A binder that covers a surface of mixed charged and nonpolar side chains faces a chemical problem: burying hydrocarbon is favorable, but stripping water from a charge is costly unless a partner takes its place. The target here, an N-acetyltransferase domain-containing protein, presented such a surface along a helix and its neighboring strands.

Target sequence: MYQLYANNDDCLNQALRQKIVAFNSAHFDAERMPLGYQFLGAQKELVAGISGCVFGNWLQINWLWCSELVRGNGLATKLLVALEEAAVELGATKAQLDTLDFQAKPFYEKHGYQVKYQLNNYPRTGTRYFMEKPLI

The binder was a nanobody (VHH) with this starting sequence: QLQLQESGPGLVKPSETLSLTCTVSGGSVSDDDYRWGWIRQPPGKGLEWIGHIFFVEITVYNPSLENRVTISVDTSKNQFSLKLSSVTAADTAVYYCARGPIRRPRWDHRGQGTLVTVSS

The predicted pose of the binder on its target:
Amino acid sequence: MYQLYANNDDCLNQALRQKIVAFNSAHFDAERMPLGYQFLGAQKELVAGISGCVFGNWLQINWLWCSELVRGNGLATKLLVALEEAAVELGATKAQLDTLDFQAKPFYEKHGYQVKYQLNNYPRTGTRYFMEKPLI
Amino acid sequence: QLQLQESGPGLVKPSETLSLTCTVSGGSVSDDDYRWGWIRQPPGKGLEWIGHIFFVEITVYNPSLENRVTISVDTSKNQFSLKLSSVTAADTAVYYCARGPIRRPRWDHRGQGTLVTVSS
Repeated sequence: MYQLYANNDDCLNQALRQKIVAFNSAHFDAERMPLGYQFLGAQKELVAGISGCVFGNWLQINWLWCSELVRGNGLATKLLVALEEAAVELGATKAQLDTLDFQAKPFYEKHGYQVKYQLNNYPRTGTRYFMEKPLI
Repeated sequence: QLQLQESGPGLVKPSETLSLTCTVSGGSVSDDDYRWGWIRQPPGKGLEWIGHIFFVEITVYNPSLENRVTISVDTSKNQFSLKLSSVTAADTAVYYCARGPIRRPRWDHRGQGTLVTVSS
């Protein structure tokens, strides 16, 4: 007989993740290839950056950030283009990201990303957009 | 008419730096519509992307090579270059310089290629 226990600790989440990743790895025919690009200031501090991951045909964009001090200089565009250019050479044919209604949706739309799905009332009154772009 | 011409030594000793230059005529390395890249073909193998540069200064490299590779532009000579450090016999290949439209997955012009042999 199996007993049910509540466990809200993040250690359970991490343990379950490890089990699922181990199971999935035998089924995937691709490796995850992390990619990132950054601009550094004169003191080597991060002033703008992008991070993502290529997994087979997909580029997942995780983060894009620019300091207020460097905004308006085209750095976000340079970062996005660098990530997309590298991802295509590594085999990606589509890119995917999610962004909040107050973040950078218009920037991504300008660069050819389209909303494919959204969560309304997220977390209560806003919207979370899931966007994709063909890279080829 | 756009032309790309590779130049540089055909023989490089192991552990040294492979250095190639691509001279561009009929176009400009400063043209923001294009990326400028290096690809290679080892004997009996397929083409391998090394890296490319666009907007004069933005570089993207093959992650397997990125700690050994530098691509740069010299706008005054309308040239771009490849440096690959710490070479081994595995770096023996025909090296091509190339141009392609930015944000498109193809190279629309390529040089004739130059064989670089890494040998003691």

All structures and changes in binding described here were predicted by computation, and none was measured. Each variant was made from the parent, the best design up to that point. Residues are numbered sequentially along each chain, not by an antibody scheme.

## Variant 1: Phe54→Trp

Phe54, in the binder's CDR2 loop, lay against Val81, Ala82 and Glu85 of the target helix. With tryptophan in its place, computed binding went down sharply. No reliable bound arrangement emerged, perhaps because the larger ring did not fit against the helix.

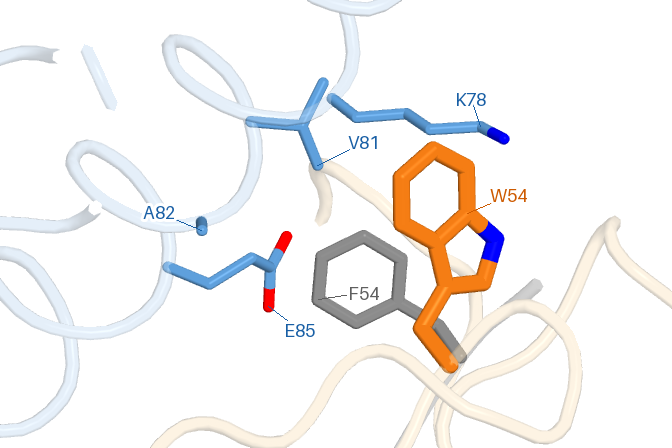
Phe54→Trp beside target Val81, Ala82 and Glu85, with the old side chain gray, the new one orange and target residues blue. Here and below, any dashes link polar atoms that lie close in one sampled model; the text follows the consensus of the predictions, so the two can differ.

## Variant 2: Arg103→Ile

Arg103 in CDR3 formed a salt bridge with target Glu84, a hydrogen bond to His111 and a backbone hydrogen bond to Glu85. It also touched target Val81 and sat near the like charge of Lys133. Isoleucine sent computed binding far down and left the binder's placement uncertain. Losing the polar side-chain contacts probably outweighed any relief from repulsion.

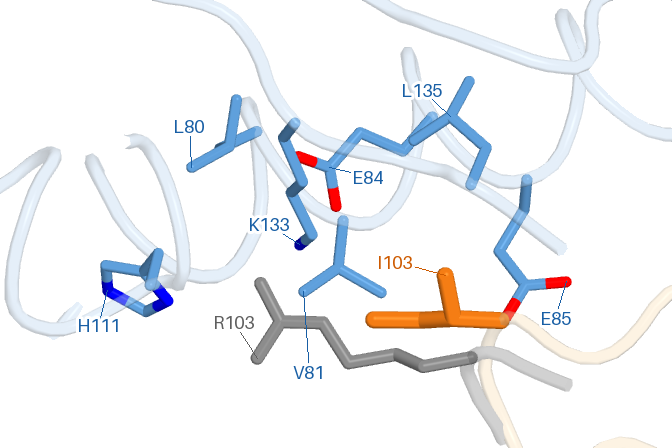
Arg103→Ile among target Val81, Glu84, Glu85, His111 and Lys133.

## Variant 3: Ile102→Asn

Ile102 in CDR3 rested on target Val81. When it became asparagine, computed binding went down. The complex could not be modelled with confidence, but an amide was plausibly a poor partner for valine's methyl groups.

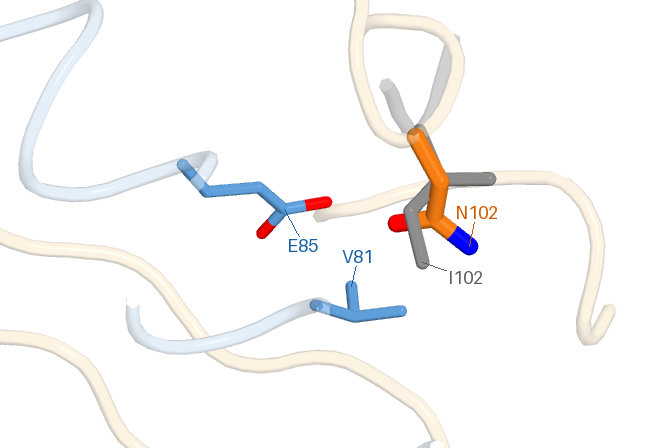
Ile102→Asn near target Val81 and Glu85.

## Variant 4: Ile58→Val

This edit trimmed one carbon from Ile58 in CDR2, which contacted target Phe39 and Lys78. Computed binding went down steeply, and no dependable structure resulted. Shorter reach may have contributed, although the contacts did not explain so large a loss.

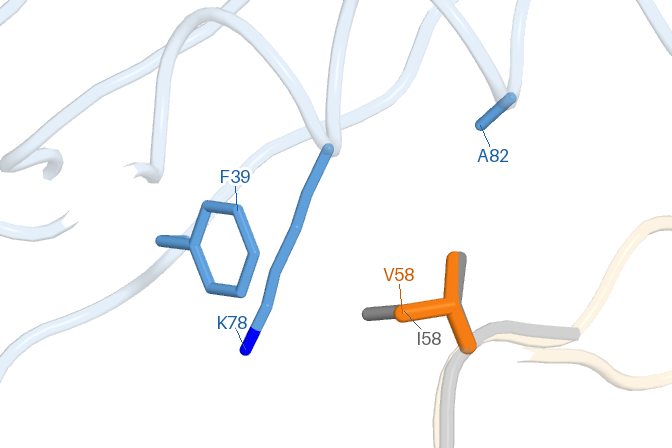
Ile58→Val with target Phe39, Lys78 and Ala82.

## Variant 5: Val60→Ile

Val60 in CDR2 sat among target Tyr37, Ala82 and Ala86, where strand met helix. Lengthening it to isoleucine brought computed binding down. The binding geometry became uncertain, possibly because this space had little room for another carbon.

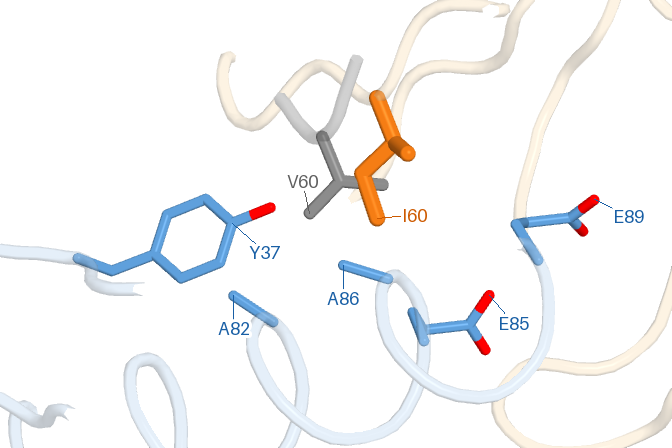
Val60→Ile facing target Tyr37, Ala82 and Ala86.

## Variant 6: Thr59→Ser

Thr59 in CDR2 only grazed target Tyr37, and serine kept its hydroxyl while dropping its methyl. Computed binding went up, and this variant became the parent. Ser59 made the same marginal contact, while the binder's framework Trp49 gained contact with target Leu90. A small settling of the interface may have been responsible.

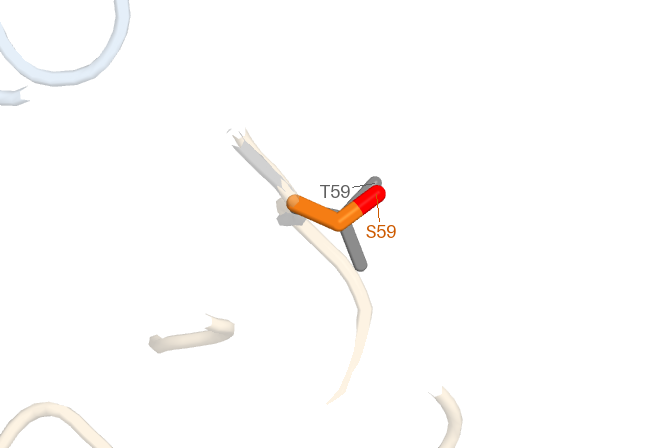
Thr59→Ser, with no target residue close enough to be drawn.

## Variant 7: His52→Phe and Val60→Glu

In CDR2, His52 hydrogen-bonded to target Glu85 and lay against it and Glu89, while Val60 touched target Tyr37, Ala82 and Ala86. Together the edits drove computed binding far down, with no trustworthy model of the complex. Either could have been costly: phenylalanine removed a hydrogen-bonding group, and glutamate brought charge to a largely nonpolar patch beside an acidic helix.

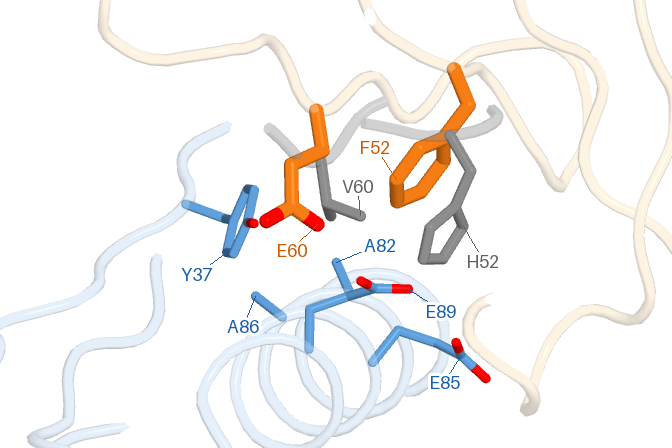
His52→Phe and Val60→Glu with target Tyr37, Ala82, Glu85, Ala86 and Glu89.

## Variant 8: Ile102→Leu

The binder's Ile102, in contact with target Val81, was exchanged for its isomer leucine. Computed binding went up, and the edit was carried forward. Leu102 kept target Val81 and also reached Glu85, suggesting that branching farther from the backbone fitted the helix better.

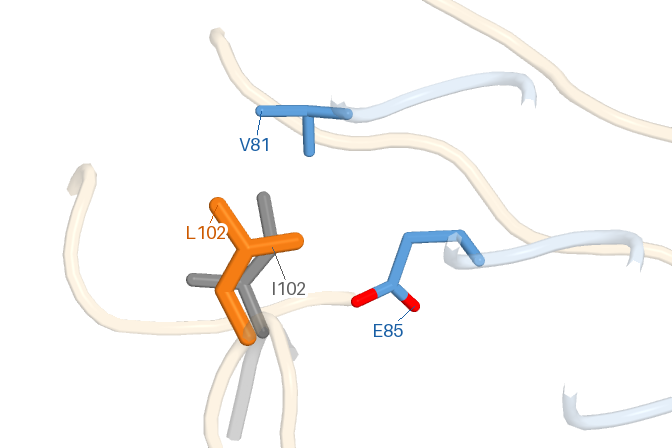
Ile102→Leu beside target Val81 and Glu85.

## Variant 9: Phe54→Leu

Leucine replaced the binder's Phe54 ring, which spanned target Val81, Ala82 and Glu85. Computed binding went down by a wide margin. Leu54 retained only Val81. Although binder Phe55 also picked up that valine, His52 lost its hydrogen bond to target Glu85, and Glu57 its salt bridge to target Lys78. The flat ring seemed both to cover the helix and to keep its neighbors in position.

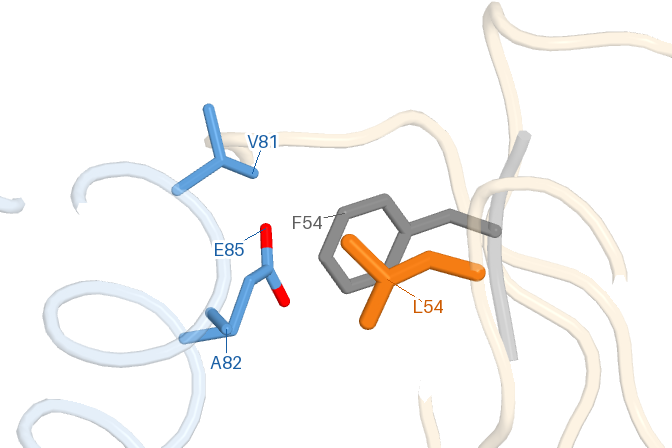
Phe54→Leu against target Val81, Ala82 and Glu85.

## Variant 10: Arg35→Tyr and Phe54→Asn

Arg35 in CDR1 formed salt bridges with target Glu85 and Glu89, and Phe54 covered the adjacent stretch of helix. Replacing both took computed binding far down and left the pose unresolved. Loss of charge pairing and loss of nonpolar packing were both likely causes, but they could not be separated.

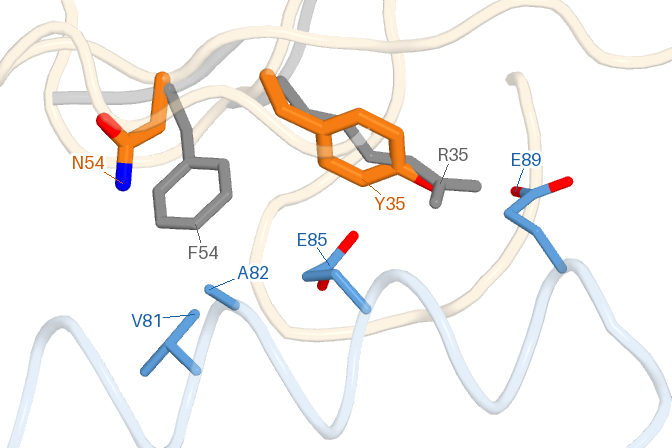
Arg35→Tyr and Phe54→Asn laid onto the parent's pose, near target Val81, Ala82, Glu85 and Glu89.

## Variant 11: Ile58→Tyr and Pro105→Tyr

The binder's Ile58 touched target Phe39 and Lys78, and Pro105 in CDR3 touched target Ile136. With tyrosine at both positions, computed binding stayed about level, so the parent was retained.

Tyr58 kept the old contacts and added a hydrogen bond to target Lys78. Tyr105 hydrogen-bonded to target Glu84 and lay against Glu85, Val88 and Leu135, while binder Trp107 gained packing with target Glu89. However, Phe54 lost contact with target Glu85, and Glu57 lost its salt bridge to target Lys78. Gains and losses apparently cancelled.

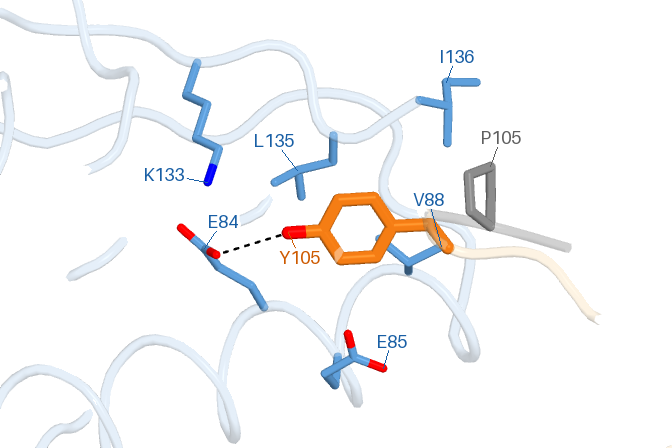
Pro105→Tyr among target Glu84, Glu85, Val88, Leu135 and Ile136.

## Variant 12: Arg35→Asn and Trp107→Met

The binder's Arg35 paired with target Glu85 and Glu89, whereas Trp107 in CDR3 merely brushed Glu89. Computed binding went down heavily after the double edit. Asn35 offered only a hydrogen bond to Glu85 and Met107 made no lasting contact, though binder His52 gained contact with Glu89. The missing positive charge was the likelier cause, but neither edit was tested alone.

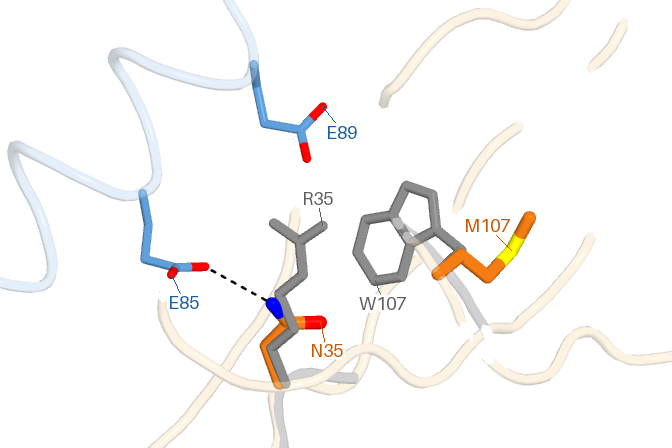
Arg35→Asn and Trp107→Met with target Glu85 and Glu89.

## Variant 13: Phe55→Trp and Glu57→Asp

Both CDR2 residues engaged target Lys78, Phe55 through packing and Glu57 through a salt bridge. With the pair replaced, computed binding went up, making this variant the parent. Trp55 covered target Val81 as well as Lys78, Asp57 had no stable contact, and binder Trp107 now pressed against target Glu89 and hydrogen-bonded to it. These gains may have outweighed the lost salt bridge, although neither edit could be credited separately.

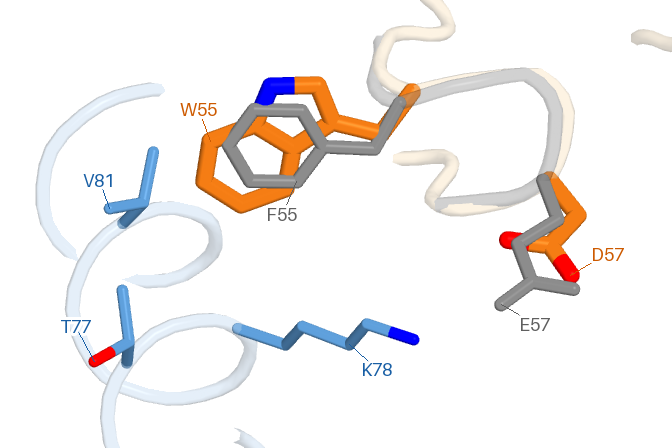
Phe55→Trp and Glu57→Asp near target Thr77, Lys78 and Val81.

## Variant 14: Ile58→Ala

The binder's Ile58, lying on target Phe39 and Lys78, was cut back to alanine. Computed binding went down. Ala58 reached only Lys78, and binder Trp107 lost its hold on target Glu89, although Asp57 gained a salt bridge to target Lys78. Reaching Phe39 probably mattered, yet size alone could not explain why valine had cost more in an earlier parent.

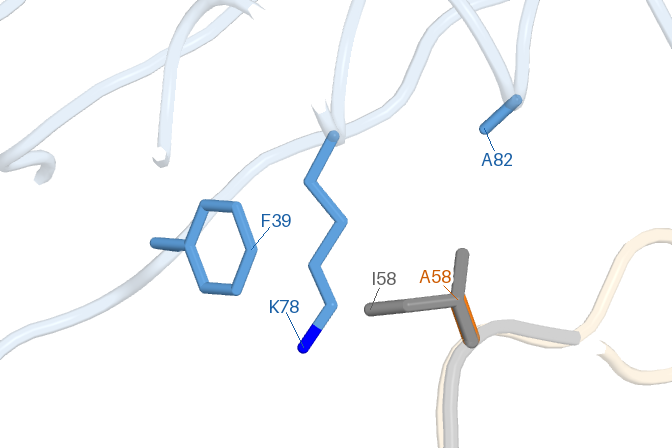
Ile58→Ala with target Phe39, Lys78 and Ala82.

## Variant 15: Leu102→Thr

The binder's Leu102 leaned on target Val81 and Glu85. Threonine here brought computed binding down and scarcely reached either residue. As with asparagine, a shorter, more polar side chain appeared ill suited to this surface.

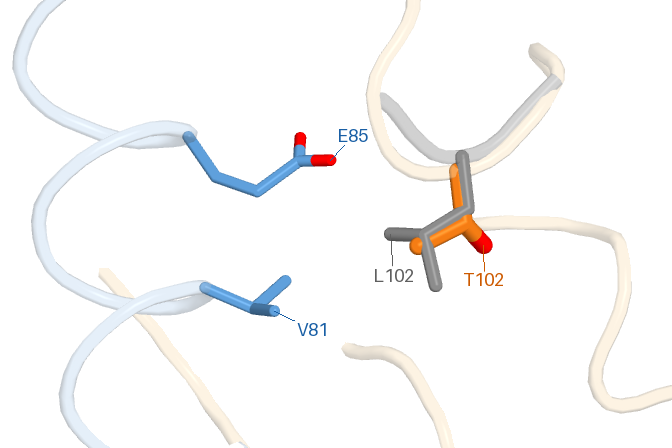
Leu102→Thr beside target Val81 and Glu85.

## Variant 16: Phe54→Trp

Tryptophan again replaced the binder's Phe54, now next to Trp55 but still against target Val81, Ala82 and Glu85. Computed binding went down sharply, and the binder could not be placed reliably. The intervening edits had apparently made no room for a larger ring.

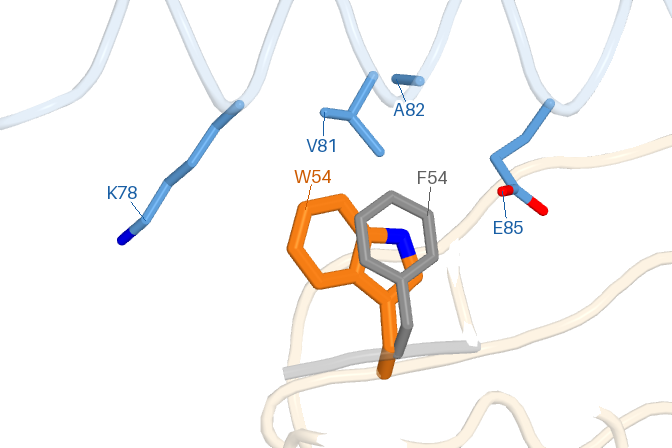
Phe54→Trp with target Lys78, Val81, Ala82 and Glu85.

## Variant 17: Arg106→Asp

This edit reversed the charge of Arg106, a CDR3 residue with no persistent target contact. Computed binding was essentially unchanged, and the parent was kept. Asp106 did not engage the target either, which probably explained the tolerance.

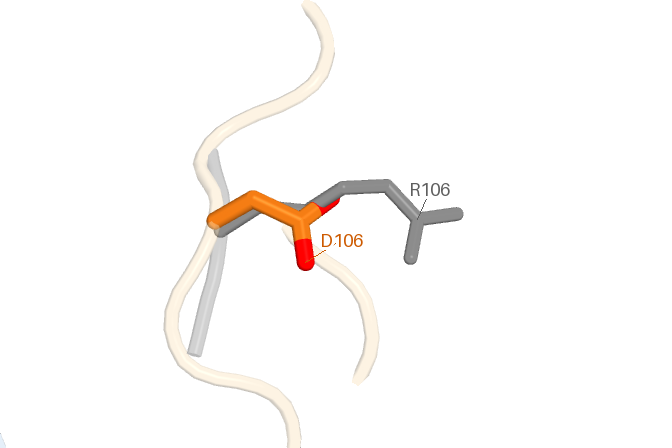
Arg106→Asp, with no target residue near enough to be shown.

## The resulting design

The best design was variant 13, which carried Phe55→Trp, Glu57→Asp, Thr59→Ser and Ile102→Leu. Its computed binding was far above that of the start, and its interface was predicted with confidence.

Final sequence: QLQLQESGPGLVKPSETLSLTCTVSGGSVSDDDYRWGWIRQPPGKGLEWIGHIFWVDISVYNPSLENRVTISVDTSKNQFSLKLSSVTAADTAVYYCARGPLRRPRWDHRGQGTLVTVSS

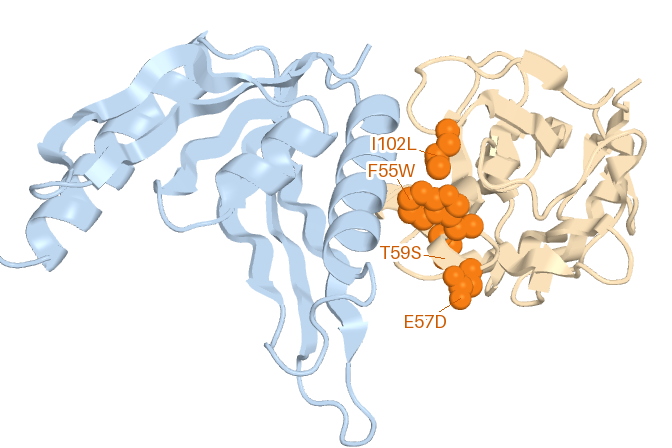
The whole final complex, with the target pale blue, the binder pale orange and side chains that differ from the start as orange spheres.

The predictions favored a closely fitted nonpolar center: phenylalanine at binder position 54 over target Val81 and Ala82, valine at 60 between target Tyr37 and Ala86, leucine at 102 on target Val81, and a side chain at 58 long enough to reach target Phe39. They also favored serine at 59, and tryptophan at 55 together with aspartate at 57. Around this center, the target's Glu84, Glu85 and Glu89 were best met by positive charges and hydrogen-bond donors, supplied by the binder's Arg35, Arg103, His52 and Trp107.

The same predictions argued against resizing the binder's Phe54, shortening Ile58, enlarging Val60, placing a small polar residue at 102 or giving up Arg103. On the less direct evidence of paired edits, they also disfavored replacing Arg35 or His52 and putting an acid at position 60.